Single mutations in a minibinder against a Pseudomonas DUF4365 domain-containing protein

The target was a DUF4365 domain-containing protein from Pseudomonas, modelled with the sequence: MSDVTGARGEFSVGFSMMRDVNGKPLFFVRHLGEKANLLDFMVNLLDGDEQETGEFFMIQVKSTKAAKSTGSIPARFKAAEVSAAHSRKVPVYLVAVDDAPGRNREILFIAIDKNRHAGVSLVPRLHDLNCDVTLESLRDEVRAHHASKLDNFVSKFGVDK

The starting minibinder had the sequence: SRSRRSRYFRLVMRYVRRNLGFDEDLFDAFFAFYLKARDRDFDSPEEMLEEFLKFLKAYRRRR

Backbone model:
């Protein structure tokens, strides 16, 4: 069983997302429970006093040590899980961790927003949680979604490569 | 409890990243510590941090 690879992937996502960006943290990551290994974290936004605001999103983490250095990373998210993500009314993202030995770990993601209907098998190397600008943009779109009070989630990370 | 343990790990992780810097050796050490300590109960995040710092010192000597 690949529990160590999965655990390392989840750990790396938390380690990356809770870093300071421009001197302050943006997120606090909460693991949902051991039985929910596939849908893994609730992530809260932090305010200027580092307090959770209640504006949250959810992520599922897939990790691999066997991805090639180029091309998209395998990460499966079934069509039924896409449908379930739409019903949650909060943003949901799929995170693919490239933890292959001999290179820097990349933590790539896409949104499972209202415009996606089919399952996912591959995550492109377009959006990396290690990138500060990307992390700030993620924070901003989650905040905007909660402020809109709309059920439908639309993301800049859920469309064409 | 499991929820409390998970919260303590997240608080310690934030402290480590903020105060000890980003370093692949530190990441590997902290992950190794996490695997050994995830089933332990700690009385506080400070106790967990103290145990991690002891572990880290030993970890670096082996390398």
């Amino acid at each position: 069983m690949s529990d160590v690879t999965g655990a390392r992937g989840e750990f790396s996502v938390g380690f990356s997302m809770m870093r300071d960006v421009n001197g302050k943290p943006l997120f606090f990551v909460r693991h949902l429970g051991e039985k929910a290994n596939l849908l893994d974290f609730m992530v809260n936004l932090l305010d200027g006093d580092e307090q959770e605001t209640g504006e949250f999103f959810m992520i599922q983490v897939k990790s691999t040590k066997a991805a090639k250095s180029t091309g998209s990373i395998p990460a499966r998210f079934k069509a039924a899980e896409v449908s379930a993500a739409h019903s949650r009314k909060v943003p949901v993202y799929l995170v693919a961790v490239d933890d292959a030995p001999g290179r820097n770990r990349e933590i790539l993601f896409i949104a499972i927003d209202k415009n996606r209907h089919a399952g996912v098998s591959l995550v492109p190397r377009l959006h990396d949680l290690n990138c500060d600008v990307t992390l700030e943009s993620l924070r901003d779109e989650v905040r905007a979604h909660h402020a809109s009070k709309l059920d439908n989630f639309v993301s800049k990370f859920g469309v064409d490569k | 409890s499991r929820s409390r343990r998970s919260r303590y790990f997240r608080l310690v992780m934030r402290y480590v990243r903020r105060n000890l810097g980003f370093d692949e050796d530190l990441f590997d050490a902290f992950f190794a510590f996490y695997l050994k300590a995830r089933d332990r109960d700690f009385d506080s995040p400070e106790e967990m941090l103290e145990e991690f710092l002891k572990f880290l010192k030993a970890y670096r000597r082996r390398r």

All structures and binding outcomes described here came from prediction, and none was measured.

The first variant, M13->Y in the binder's first helix, was strongly disfavored by the calculation. The methionine had nestled among target residues F11, G14, F15 and M18, whereas the tyrosine variant could not be placed reliably on the target. A bulky, rigid ring may have been too much for this hydrophobic hollow.

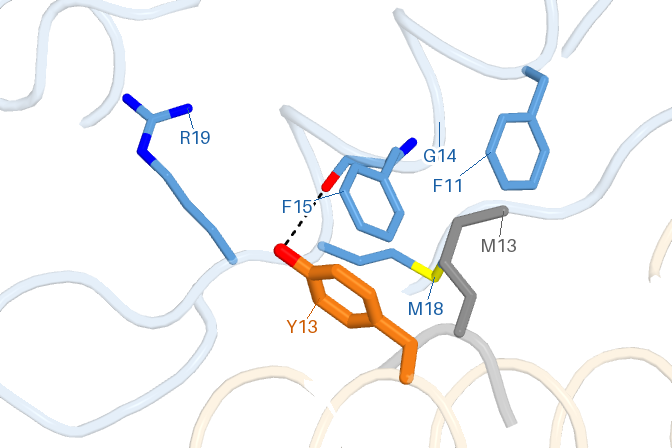
M13->Y near target F11, G14, F15 and M18, with the old side chain in gray, the new in orange and target residues in blue. In every panel, a dashed line is a polar contact in that particular model; the text goes by what most predictions agree on, which may be fewer bonds.

M13->L ranked lower than the starting design. Again no dependable binding arrangement emerged, so there were no new contacts to explain the result. Leucine is hydrophobic like methionine, but its branched shape may have been less adaptable in this setting. The starting sequence remained the working design.

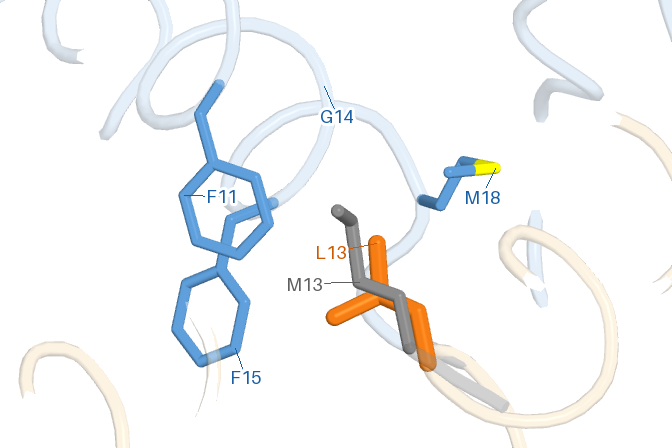
M13->L beside target F11, G14, F15 and M18.

R10->Y, also in the first helix, ranked far higher and became the working design. The arginine had lain against target M18, F28, V29 and R30, hydrogen bonding to the V29 backbone but bringing its positive charge close to that of R30. Tyrosine kept the same neighbors without that bond, and relief of the repulsion plausibly contributed. Elsewhere, binder S6 gained a hydrogen bond to the target H31 backbone and binder F9 met target F11, while binder R2 stopped packing against target E34.

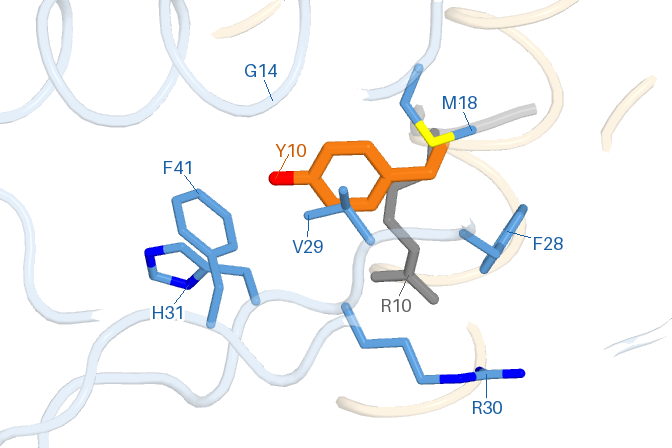
R10->Y among target residues including M18, F28, V29 and R30.

F22->Y, in the loop after the first helix, was favored and carried forward. The ring still rested against target F15, and its new hydroxyl formed a hydrogen bond with target R105. The benefit probably came from adding a polar interaction while preserving the aromatic contact.

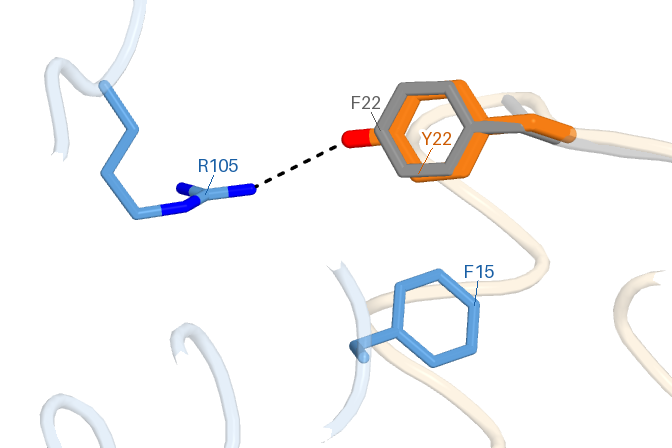
F22->Y with target F15 and R105.

R7->L in the first helix left the ranking about level and was not kept. The arginine had formed a salt bridge with target E52 while sitting near the like charge of target R30. Leucine exchanged both for contact with target F28, so the gains and losses may have cancelled.

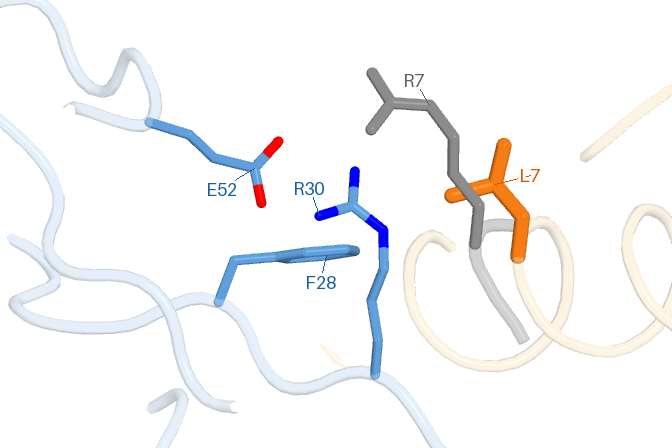
R7->L with target F28, R30 and E52.

R17->V, further along that helix, was expected to help and joined the working design. The arginine had contacted target F15 and R19 and hydrogen bonded to the F15 backbone. Valine gave up the bond, retained both neighbors and also reached target M18. A compact, uncharged side chain appeared to suit a hydrophobic patch bordered by a target arginine, although contacts also shifted around binder S6, R7 and Y10.

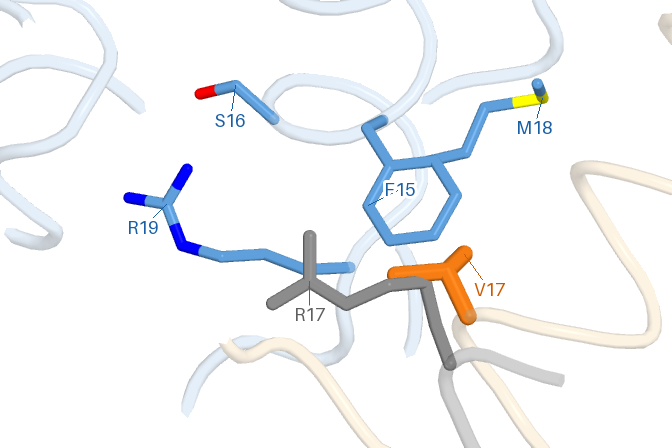
R17->V with target F15, S16, M18 and R19.

Y34->L, in the binder's second helix, was expected to hurt and was set aside. Both side chains touched target F11, but an aromatic ring may have covered it better. The variant also lost the contact of binder F9 with that residue and the hydrogen bond from binder S6 to target H31.

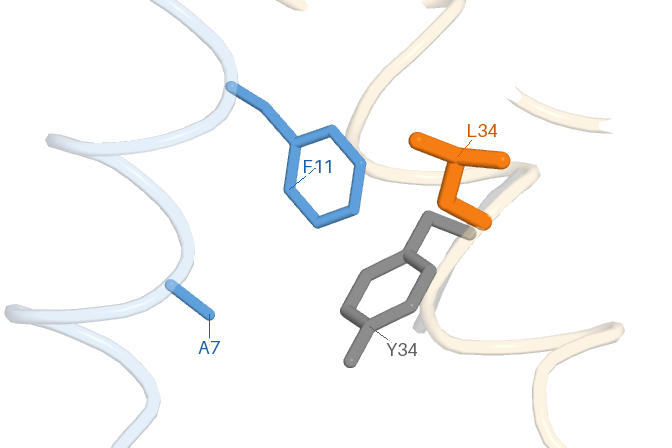
Y34->L with target A7 and F11.

F31->W, one turn earlier, made no appreciable difference, and phenylalanine stayed. Tryptophan covered the same target residues, V4, A7, R8 and F11, suggesting room for a larger ring. However, binder E24 and D28 lost their salt bridges to target R8, which may have offset any benefit.

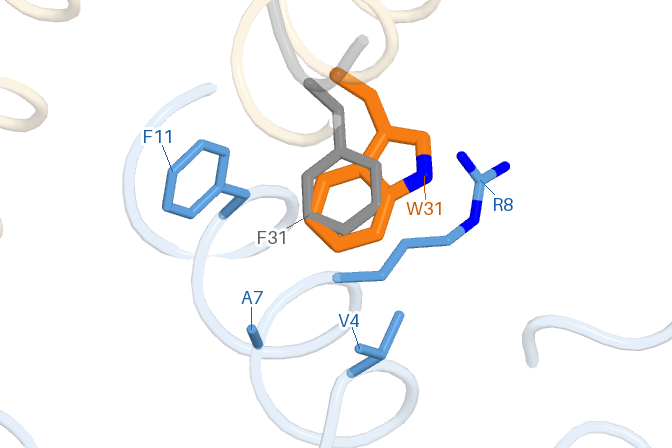
F31->W with target V4, A7, R8 and F11.

The calculation strongly disfavored F31->A. Of the four target residues under the phenylalanine, alanine reached only F11, giving up V4, A7 and R8. Together with the tryptophan result, this suggested that the position needed a large side chain to span that stretch of target helix. Binder F31 was retained.

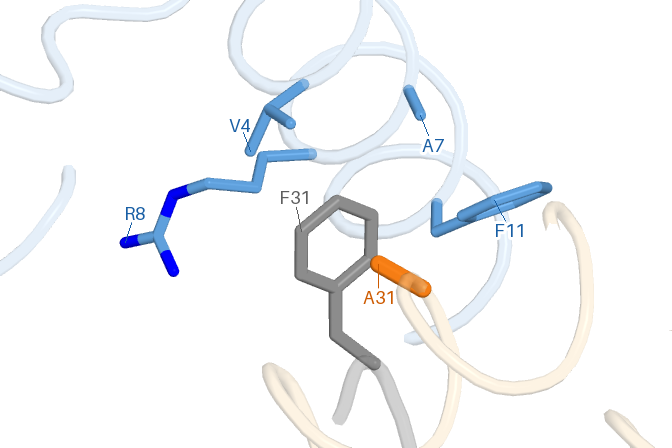
F31->A with target V4, A7, R8 and F11.

F27->I, also in the second helix, ranked lower and was dropped. Phenylalanine had touched target R8, F11, S12, F15 and R105, while isoleucine held only S12 and F15. The shorter, branched side chain apparently could not replace a flat ring reaching both aromatic residues and both arginines.

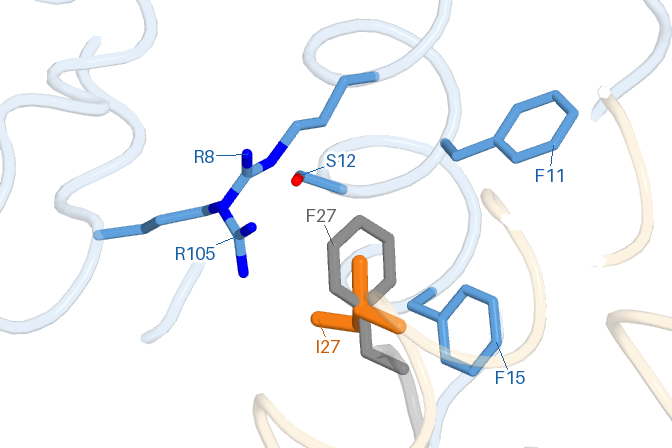
F27->I with target R8, F11, S12, F15 and R105.

M13->L, now made in a working design carrying Y10, V17 and Y22, ranked higher and was adopted. Leucine contacted target F11, G14, F15 and M18 just as methionine had. Binder Y10 gained a hydrogen bond to the target F11 backbone, though binder V16, L26 and F30 drew away from target F15. Since the same mutation had been disfavored in the starting design, its value evidently depended on context. Perhaps the intervening mutations had settled the helix into a position where leucine fitted.

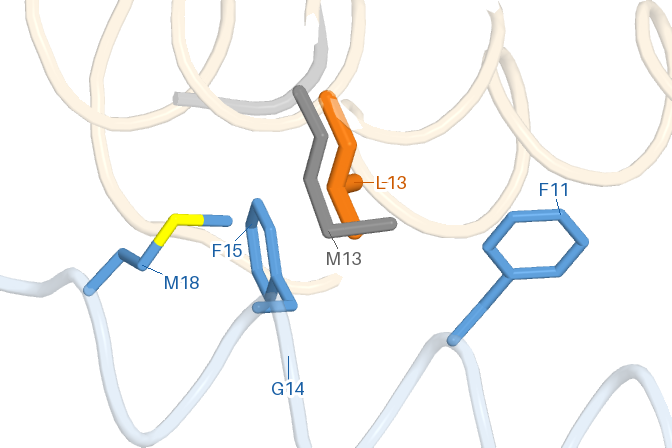
M13->L shown against target F11, G14, F15 and M18.

F31->W was repeated in this background and again ranked about the same, so it was not adopted. The ring kept its four target neighbors, but both salt bridges to target R8 disappeared once more, along with the contact between binder L35 and target V4. The extra bulk seemed to come at the expense of nearby interactions.

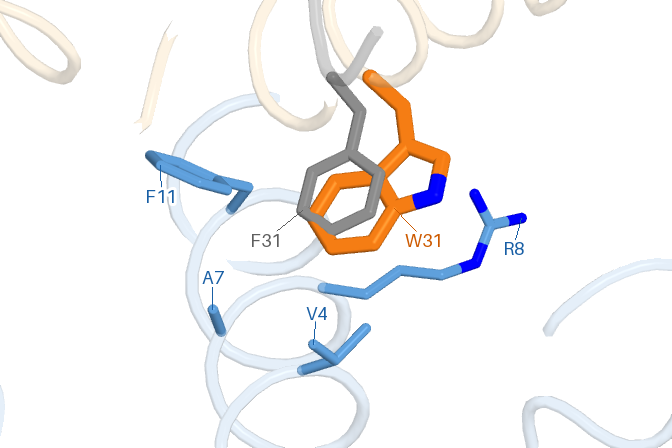
F31->W shown against target V4, A7, R8 and F11.

D23->S, in the loop between the first two helices, was neutral in the calculation and was not kept. Either residue only grazed target F15, which suggested that the negative charge here contributed little to the interface.

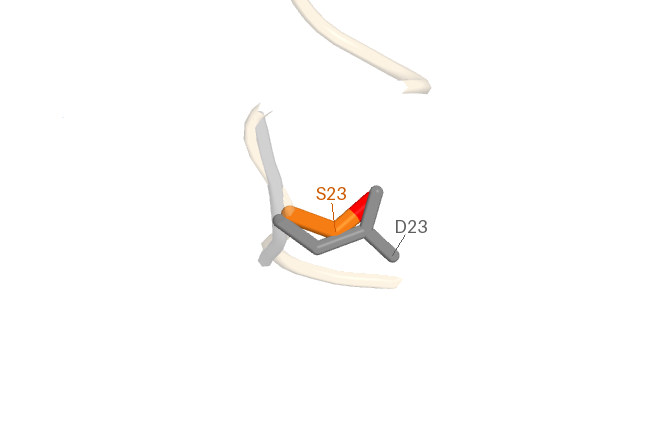
D23->S, with no target residue near enough to be drawn.

With S6->M in the first helix, the ranking was essentially unchanged, and serine remained. A hydrogen bond to target H31 gave way to packing against target F11 and H31, while binder Y10 gained a bond to the target E10 backbone. The polar and hydrophobic options appeared to be of similar worth.

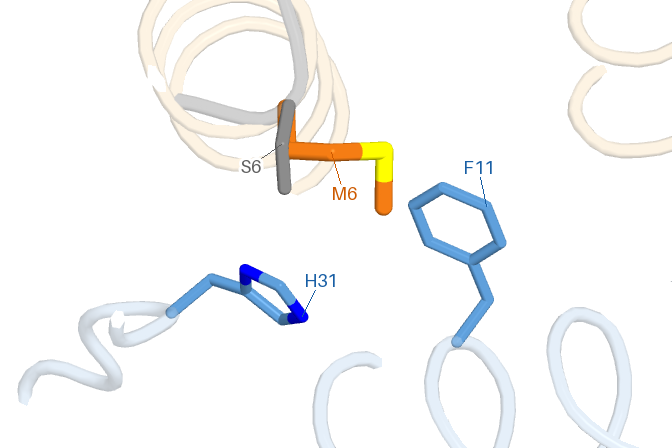
S6->M with target F11 and H31.

V16->I was neither favored nor disfavored, leaving the working design as it was. Both side chains merely brushed target F15 from the first helix, so the added carbon seemed to find nothing useful to cover.

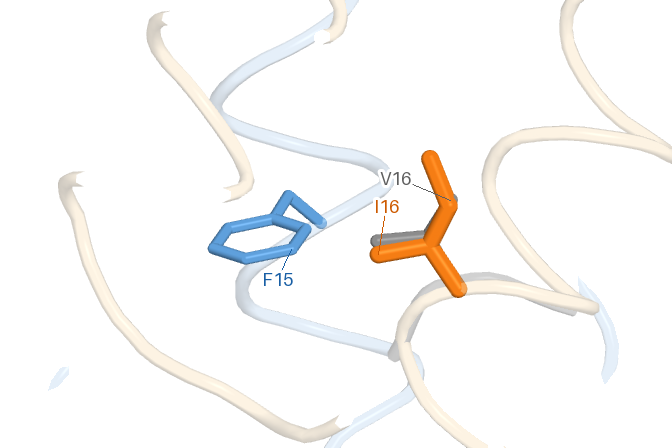
V16->I with target F15.

R63->Q, at the binder's C terminus, ranked level with the working design and was not retained. Neither residue made a lasting contact with the target, consistent with a position outside the interface.

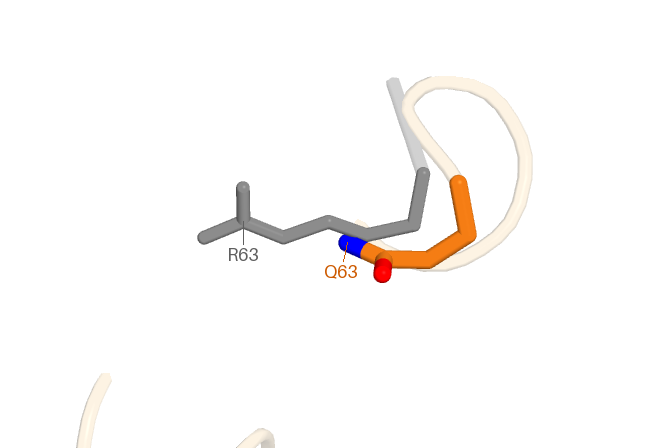
R63->Q, with no target residue within drawing range.

Y10->L was expected neither to help nor to hurt, and tyrosine stayed. The tyrosine had by now come to lie against target F11, H31 and F41, with a hydrogen bond to the F11 backbone. Leucine lacked that bond and contacted target V29, R30, H31 and F41. This tolerance suggested that the earlier gain here owed more to replacing arginine with an uncharged packing residue than to the ring or its hydroxyl.

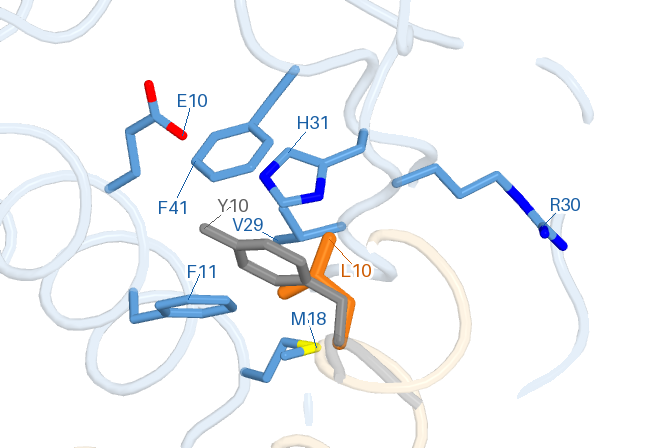
Y10->L among target residues including F11, V29, R30, H31 and F41.

G21->L, in the loop after the first helix, ranked far lower and was discarded. Glycine had scarcely reached target F15, and leucine found no stable partner, so direct contacts did not explain the drop. Further away, binder F9 and L13 lost their packing with target F11, and binder Y10 lost its hydrogen bond to it, despite some new contacts with target F15 and R105. Glycine may have allowed a turn that held the two helices in register.

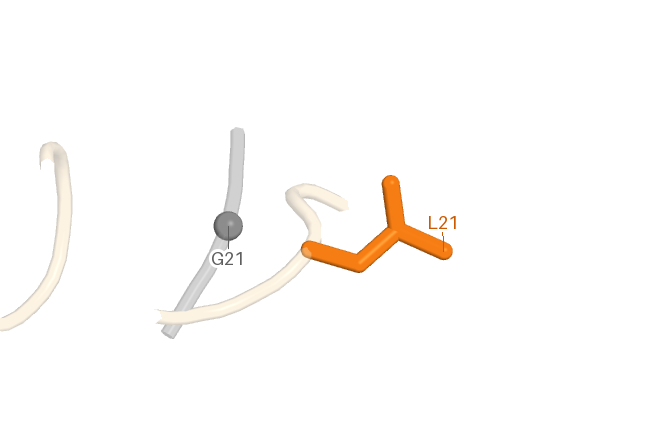
G21->L, with no target residue close enough to appear.

The best design overall combined R10->Y, M13->L, R17->V and F22->Y, ranked far above the start and had a confidently predicted interface. Its sequence was: SRSRRSRYFYLVLRYVVRNLGYDEDLFDAFFAFYLKARDRDFDSPEEMLEEFLKFLKAYRRRR

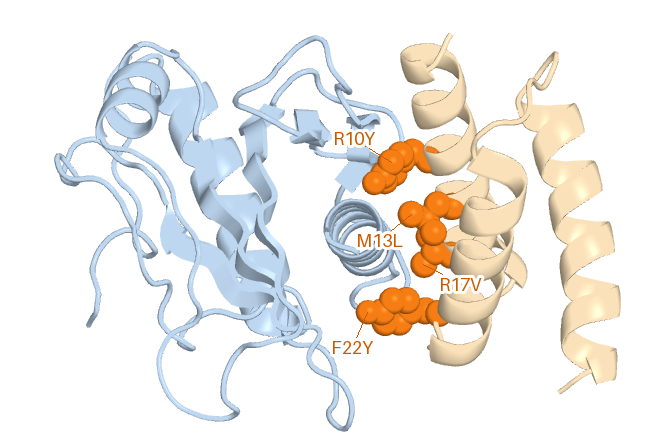
The final complex, with the target in pale blue, the binder in pale orange and side chains that differ from the start as orange spheres.

Taken together, the predictions favored a binder that wrapped hydrophobic side chains around the target helix bearing F11 and F15. On the binder's second helix, they preferred aromatic rings at positions 27, 31 and 34. On the first, they favored an uncharged packing residue such as tyrosine or leucine at 10, a compact valine at 17, and an aliphatic residue at 13, where leucine surpassed methionine only after the other mutations were present. In the loop, they preferred glycine at 21 and tyrosine at 22, which finally lay against target F15, S16 and R19 without its earlier hydrogen bond. Modelled salt bridges bordered this core, linking binder E24 to target R8 and R105, binder D28 to target R8, and binder R18 to target D20 and E50, although none of those binder residues was mutated.

The predictions argued against arginine at binder positions 10 and 17, close to target R30 and R19, and against tyrosine at 13, at least in the starting background. They also disfavored smaller aliphatic replacements for the three rings tested on the second helix, and leucine in place of the loop glycine. Enlarging binder F31 to tryptophan brought no expected gain, nor did the substitutions tried at binder positions 6, 7, 16, 23 and 63.